Designing a minibinder against a bacterial phosphohydrolase

The target was a predicted bacterial phosphohydrolase of the Cof family, HAD superfamily, possibly a single domain of the protein.

Target sequence: MNREWEKVKQFHIHFGVPYKETPSLLTSDRVQKRAHWMMDEIREFQEAKTLEDQADAMIDVIYFALGTLVEMGVKPQELFDIVHEANMAKLWEDGKPRHRETDGKIIKPPTWKDPHPKLREAIHKQEANRQPLR

Starting binder sequence: NDEAKELARRLKRRRAKRKAKRAMRAYFDTLDNGSSPEVQEEAFQEVRRAMVEYYAVLENSDAEYLRRLRQQQ

Backbone model:
Amino acid sequence: MNREWEKVKQFHIHFGVPYKETPSLLTSDRVQKRAHWMMDEIREFQEAKTLEDQADAMIDVIYFALGTLVEMGVKPQELFDIVHEANMAKLWEDGKPRHRETDGKIIKPPTWKDPHPKLREAIHKQEANRQPLR
Amino acid sequence: NDEAKELARRLKRRRAKRKAKRAMRAYFDTLDNGSSPEVQEEAFQEVRRAMVEYYAVLENSDAEYLRRLRQQQ
Repeated sequence: MNREWEKVKQFHIHFGVPYKETPSLLTSDRVQKRAHWMMDEIREFQEAKTLEDQADAMIDVIYFALGTLVEMGVKPQELFDIVHEANMAKLWEDGKPRHRETDGKIIKPPTWKDPHPKLREAIHKQEANRQPLR
Repeated sequence: NDEAKELARRLKRRRAKRKAKRAMRAYFDTLDNGSSPEVQEEAFQEVRRAMVEYYAVLENSDAEYLRRLRQQQ
């Protein structure tokens, strides 16, 4: 995922779109603007009538999401892996997911841990190392 | 009328996006057809112009975006 992030960063550099070298928060105004761009693409996805147009809209959402991380100076690969591991840890000891009968939501096993502390640590590591991952 | 302004903004964005994607397709066609370096370069410059226009629309301020672009050159 960091290779895709780097491609989007090169686009920001060449086309005068903001980027950061180290992790930082976006301003609230920038958050609203980038959220609006992604909402427009989700609307295009809802309206898409072909496989090609649906796929294009989803790729454009991904491209803007990566661009948001580029503006934040946050490399995504380790964060994605932490979130993926947390999602896969929702399997119970028998290797199967369990669902709440009322709404079908996945029920977490008692051993499941919130990924936020690992996410925070990964971001702090990027601040300390400047470029900790490839 | 905020709804009409929002619709106009969405249409303007969509048109600029489509123009940029058409320019990109035309550029890739020059590569696939083995066009001369001069033809390839002109098609690429049209991609750059269309992408600048599209991001100017996205940023909702041509002056601020162009200022940032100039600062990077």

All structures and binding changes described here were computed, and none was measured in the laboratory.

When L58K/E59Y was introduced into the starting binder, the initial baseline, predicted binding declined sharply. In the binder's second helix, Leu58 had rested against target Trp37 and Phe64, while Glu59 had touched Trp37 and formed salt bridges with target Arg30 and Lys33. The mutant could not be placed reliably, so its contacts were unknown. Putting a charge beside aromatic rings and removing an acid from basic partners could both have been costly.

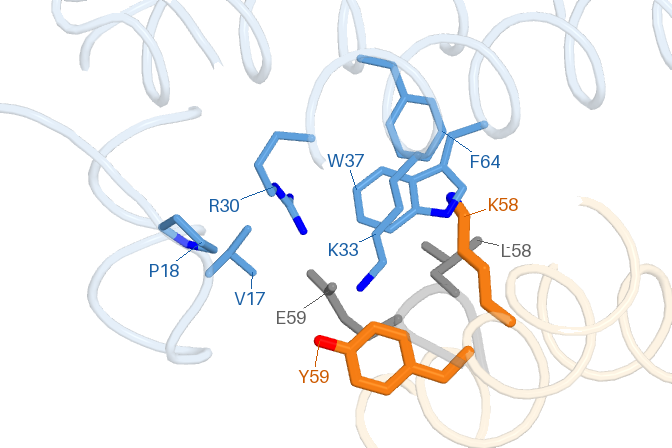
L58K/E59Y near target Arg30, Lys33, Trp37 and Phe64, with old side chains gray, new ones orange and target residues blue. In every panel, a dashed line is a polar contact in that particular model; only those that persist from model to model count as bonds in the text.

It seemed that L58M/Q72N, placed in the baseline, was unfavorable to predicted binding. Methionine kept position 58 hydrophobic but was more flexible than leucine, and asparagine shortened binder Gln72, which had hydrogen-bonded to the backbone of target Gly16. The modelled placement was again uncertain, leaving it unclear which of these conservative replacements mattered.

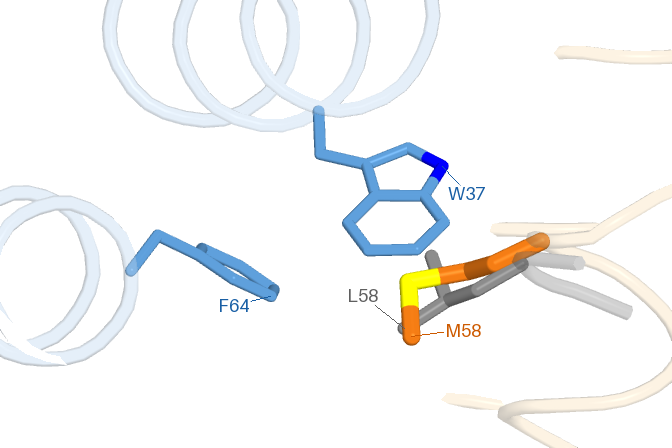
L58M beside target Trp37 and Phe64.

For the L58M/E59K mutant, the interface was predicted to bind much worse, and no dependable arrangement emerged. Both this mutant and the previous one carried methionine at 58, so the larger decline suggested a cost from reversing the charge at 59. A lysine there would have faced target Arg30 and Lys33, which had attracted the original glutamate.

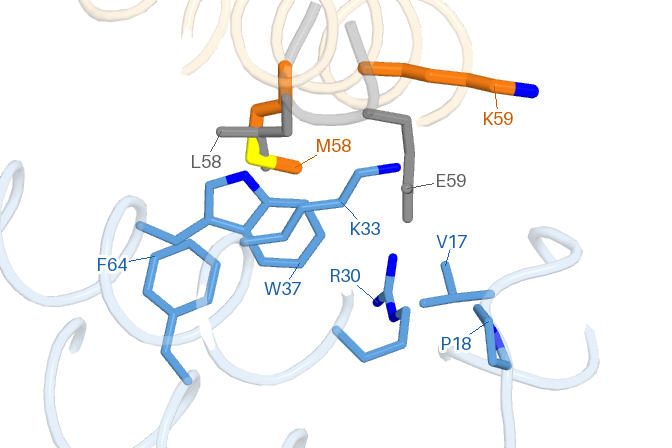
L58M/E59K with target Arg30, Lys33, Trp37 and Phe64.

When D62S/L66F was introduced, predicted binding improved. Neither Asp62 nor Leu66, farther along the binder's second helix, had made a lasting contact. Ser62 now nestled against target Lys33 and hydrogen-bonded to His36 and Trp37, while Phe66 lay on target Gln32 and His36. Binder Tyr65 moved from target Phe15 to His36, and binder Leu69 also left Phe15. A small hydroxyl group and an added ring apparently helped this stretch engage the target helix, though their contributions could not be separated. This mutant became the baseline.

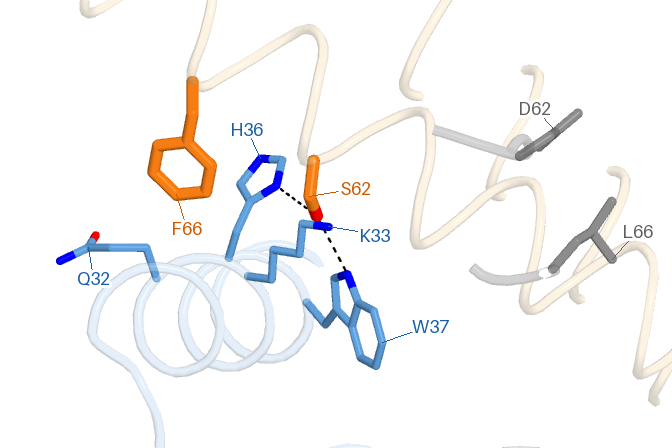
D62S/L66F by target Gln32, Lys33, His36 and Trp37, with the old binder superimposed on the new pose.

It seemed that V47M/F66V was favorable to predicted binding, and both replacements were carried forward. Binder residue 47 only grazed target Phe15, before and after. Val66 touched target Asp29 and Gln32, whereas the phenylalanine had touched Gln32 and His36. Nearby, binder Tyr65 gained target Gln32 and Met39, and binder Leu69 reached Gln32. The smaller side chain may have let its neighbors settle closer, outweighing salt bridges lost by Arg9 and Arg13 in the binder's first helix.

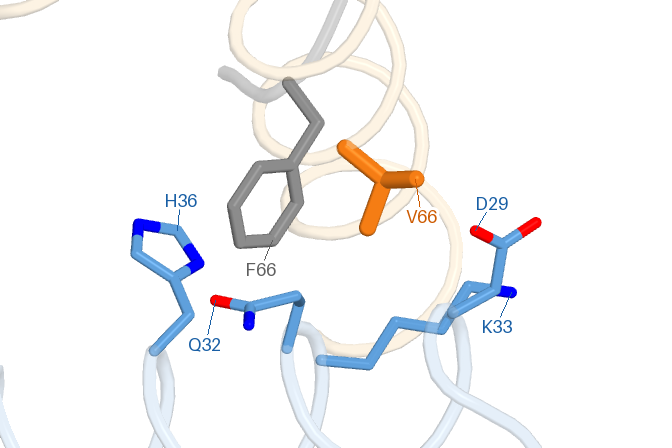
F66V among target Asp29, Gln32, Lys33 and His36.

For the M47L/Y65R mutant, the interface was predicted to bind worse than the new baseline. Leu47 lost even the faint touch with target Phe15. Binder Tyr65 had spread across target Gln32, His36 and Met39, but arginine retained only His36. A flexible, charged chain probably covered this patch less well than a broad ring, and contacts regained by the binder's first helix did not compensate.

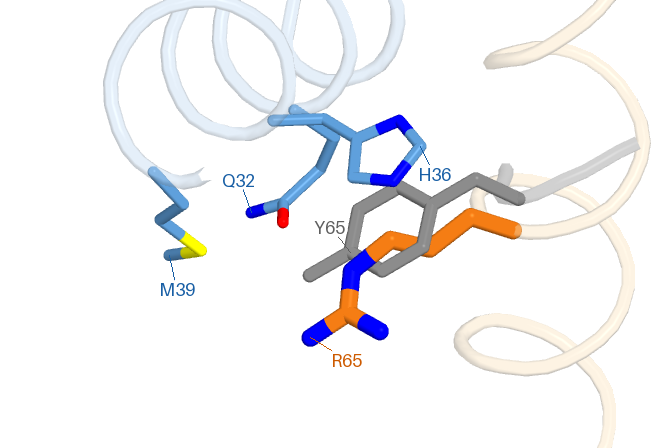
Y65R facing target Gln32, His36 and Met39.

When R10F/R13Y was introduced into the first helix, predicted binding improved. Binder Arg10 had sat against target Arg43, bringing like charges together. Phe10 removed that repulsion and lay across target Asp40, Arg43 and Glu44. Binder Arg13 had formed a salt bridge with Asp40, whereas Tyr13 rested on Asp40 and Glu44 and hydrogen-bonded to target Glu41. Charged side chains also contain nonpolar carbon, which these rings plausibly covered. Meanwhile, binder Arg9 and Arg14 gained salt bridges to target Asp40 and Glu47, respectively, although binder Glu59 lost its link to Lys33. The pair entered the baseline.

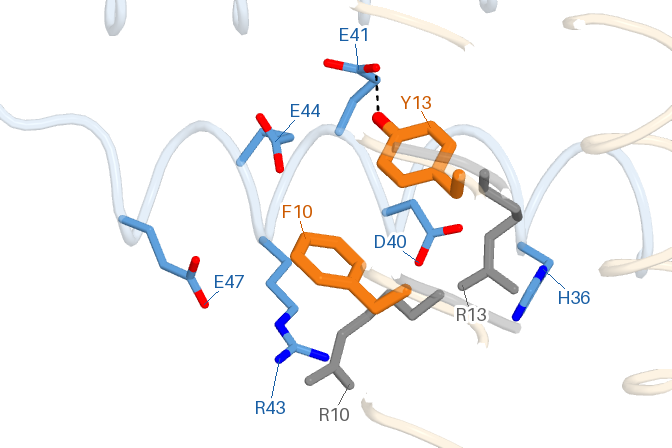
R10F/R13Y alongside target Asp40, Glu41, Arg43 and Glu44.

It seemed that E59D/V66F was strongly unfavorable to predicted binding. Binder Asp59 paired with both target Arg30 and Lys33, but the shorter acid no longer touched Trp37. Phe66 returned to target Gln32 and His36, while binder Tyr65 and Leu69 lost Gln32, reversing gains seen when valine arrived. Phenylalanine had belonged to an earlier improvement, but valine seemed to accommodate these neighbors better. The added salt bridge did not rescue the pair.

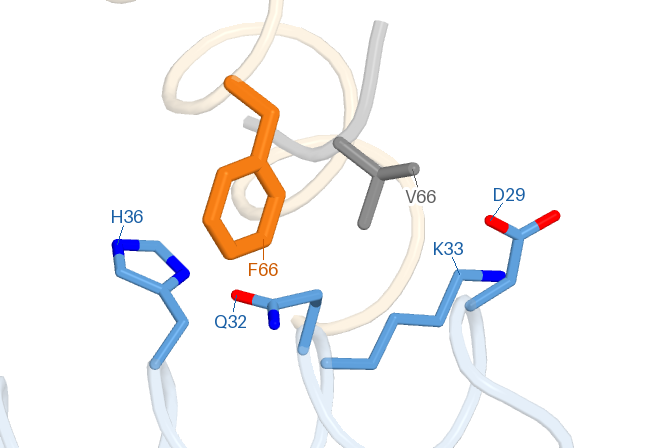
V66F near target Asp29, Gln32, Lys33 and His36.

For the F10Q/K21R mutant, the interface was predicted to bind worse. Binder Gln10 merely brushed target Arg43, giving up the ring's coverage of Asp40, Arg43 and Glu44. Binder Arg21 kept the lysine's salt bridges to target Asp56 and Asp60. The lost ring was therefore the likelier cause, suggesting that position 10 supplied useful packing as well as relief from repulsion.

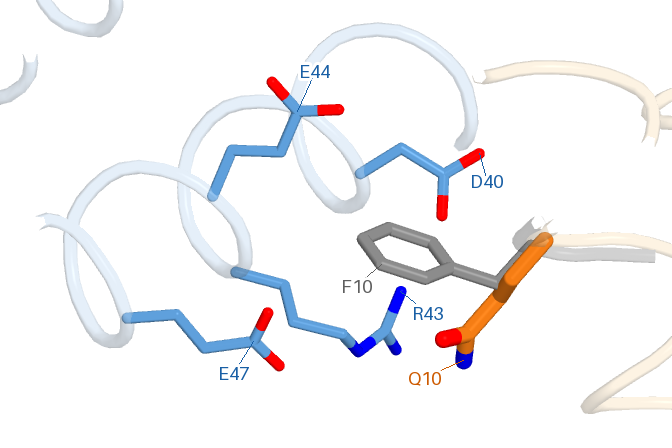
F10Q opposite target Asp40, Arg43 and Glu44.

When F10D/V66Y was introduced, predicted binding fell steeply, and the binder's position became uncertain. Aspartate at 10 would have removed the ring and set a negative charge near target Asp40 and Glu44. Tyrosine at 66 would have added bulk where valine had fitted against target Asp29, Gln32 and Lys33. Either might have contributed.

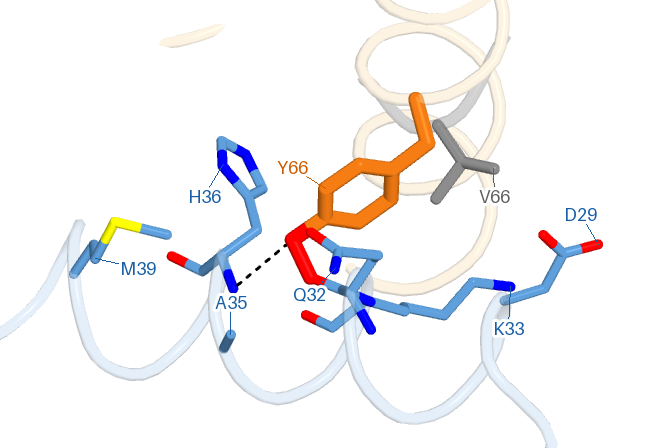
V66Y with target Asp29, Gln32, Lys33 and His36.

It seemed that Y55H/S62A was unfavorable to predicted binding. In the binder's second helix, Tyr55 had contacted target Phe11, Val17 and Trp37, but the smaller, more polar histidine kept only Val17. Binder Ala62 still touched target Lys33 and Trp37, yet lacked the hydroxyl that had hydrogen-bonded to Trp37. Both reduced hydrophobic coverage and the missing bond were plausible costs.

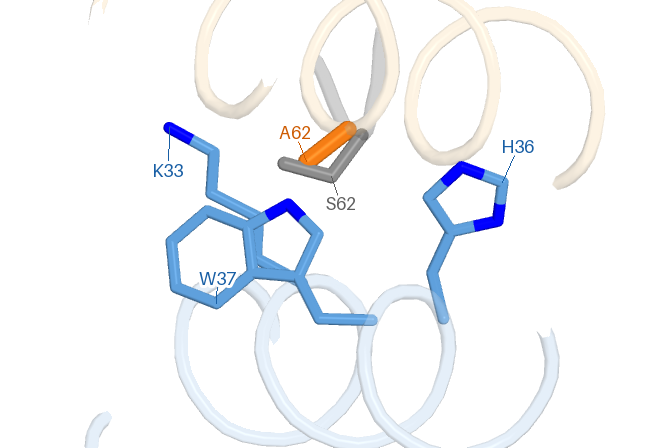
S62A next to target Lys33, His36 and Trp37.

For the R14Q/Y55E mutant, the interface was predicted to bind far worse. Binder Arg14 had formed salt bridges with target Glu44 and Glu47, whereas neutral glutamine only touched and hydrogen-bonded to Glu44. Binder Glu55, like histidine, retained Val17 but lost target Phe11 and Trp37. The mutant thus gave up charge pairing on one helix and put an acid into a hydrophobic patch on the other, both probably harmful.

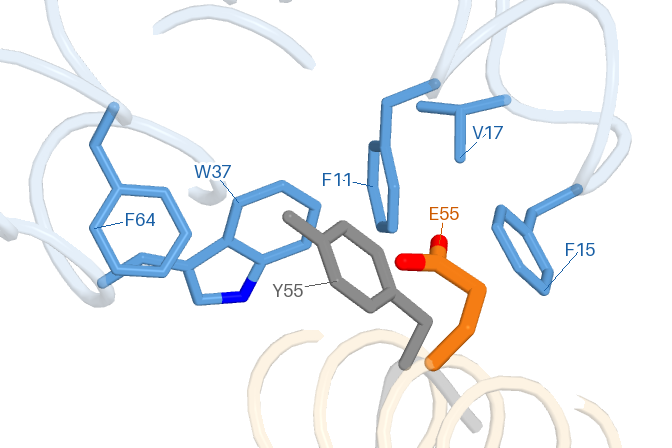
Y55E among target Phe11, Val17 and Trp37.

When Y55R/Y65F was introduced, predicted binding dropped markedly. Binder Arg55 touched target Val17 and hydrogen-bonded to the backbone of Phe15, but it too lost Phe11 and Trp37. Binder Phe65 retained target His36 without Gln32 or Met39, hinting that the tyrosine hydroxyl helped seat the ring. Binder Arg48 also lost its hydrogen bond to the backbone of target His14. Histidine, glutamate and arginine at 55 had all forfeited the same aromatic partners, although each came with a second replacement.

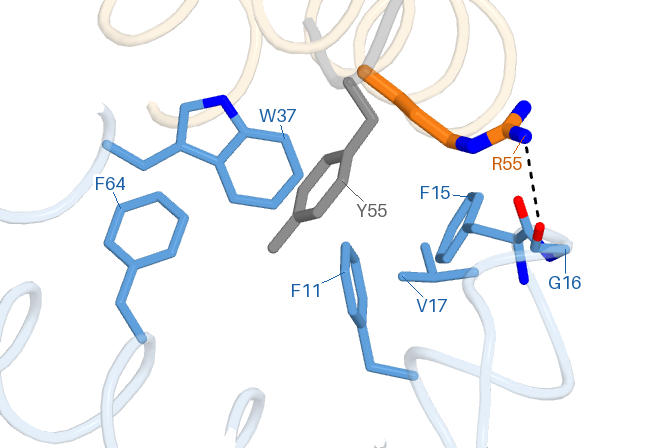
Y55R beside target Phe11, Phe15, Val17 and Trp37.

It seemed that E59K/R70L was highly unfavorable to predicted binding, with no trustworthy placement of the mutant. In the baseline, binder Glu59 had paired with target Arg30, and binder Arg70 with target Asp29. Leucine could not preserve the latter salt bridge, and lysine at 59 presumably met repulsion, consistent with the earlier charge reversal there.

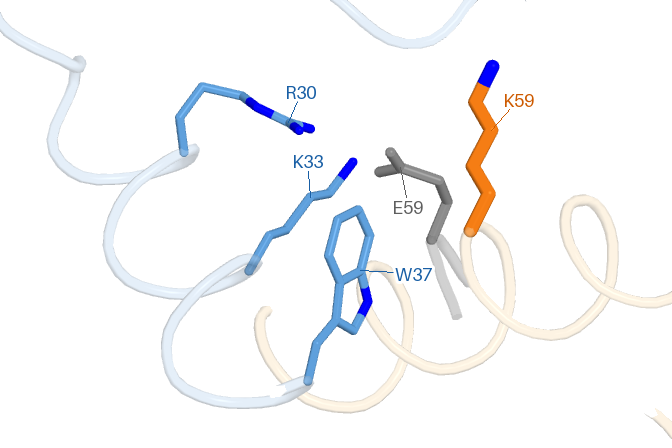
E59K facing target Arg30, Lys33 and Trp37.

For the Y13N/L58V mutant, the interface was predicted to bind much worse. Binder Asn13 scarcely reached target Asp40 and lost the tyrosine's contacts with Glu41 and Glu44. Binder Val58 kept its contact and backbone hydrogen bond with target Trp37 but fell short of Phe64. Binder Tyr55 shifted from Trp37 to Phe64. Both replacements shortened side chains, probably leaving the interface less well filled.

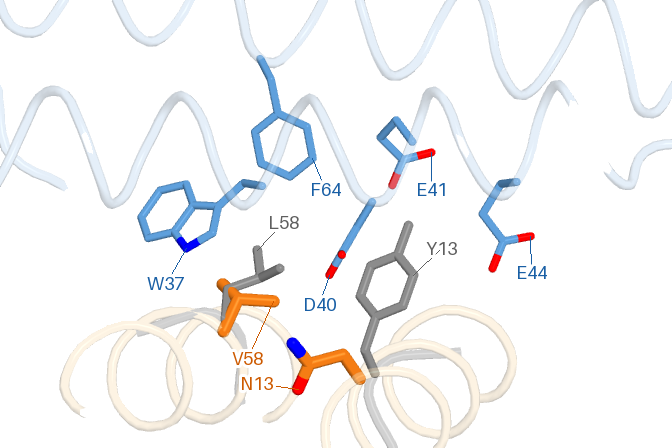
Y13N/L58V with target Trp37, Asp40, Glu41, Glu44 and Phe64.

When Y13R/S62T was introduced, predicted binding declined substantially. The restored binder Arg13 formed a salt bridge with target Asp40 and a hydrogen bond with His36, but lost Glu41 and Glu44, while binder Arg9 lost its own hold on His36 and Asp40. The arginines may have competed for those partners. Binder Thr62 made no persistent contact despite its hydroxyl, perhaps because its extra methyl group fitted poorly where serine had met target Lys33, His36 and Trp37.

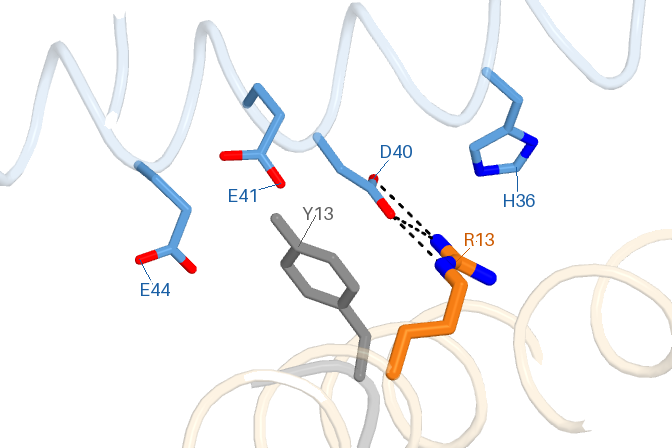
Y13R near target His36, Asp40, Glu41 and Glu44.

The best design overall was the baseline established by R10F/R13Y. It differed from the start by R10F/R13Y/V47M/D62S/L66V, had a confidently modelled interface and was predicted to bind far better.

Final binder sequence: NDEAKELARFLKYRRAKRKAKRAMRAYFDTLDNGSSPEVQEEAFQEMRRAMVEYYAVLENSSAEYVRRLRQQQ

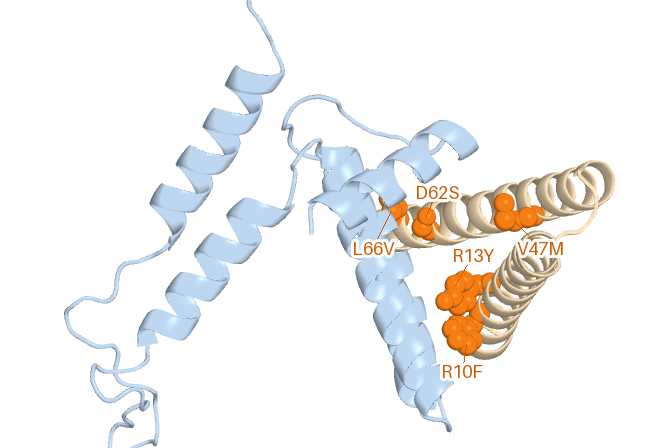
The final complex, with the target pale blue, the binder pale orange and side chains differing from the start as orange spheres.

Because replacements came in pairs, preferences at single positions remained inferences. On the binder's first helix, the predictions favored aromatic rings at 10 and 13, covering target Asp40, Glu41, Arg43 and Glu44. Around them, basic binder residues at 9, 14, 17 and 21 paired with the target's acids, from Asp40 to Asp60.

On the second helix, the predictions favored Tyr55 and Leu58, which together with Met51 covered the target's hydrophobic Phe11, Phe15, Val17, Trp37 and Phe64. They also favored an acid at 59 long enough to touch Trp37 while pairing with Arg30, and a small serine at 62 bonding to Trp37. Farther along, binder Tyr65 beside a compact Val66 suited the surface around target Gln32, with binder Arg70 meeting Asp29. The contacts gave no clear reason to prefer methionine at 47.

The predictions argued against charged or shorter side chains at 55 and 58, a positive charge at 59, added bulk at 62 and 66, and giving up the rings at 10, 13 and 65. Even on the target's highly charged surface, they favored close-fitting rings flanked by salt bridges over charge alone.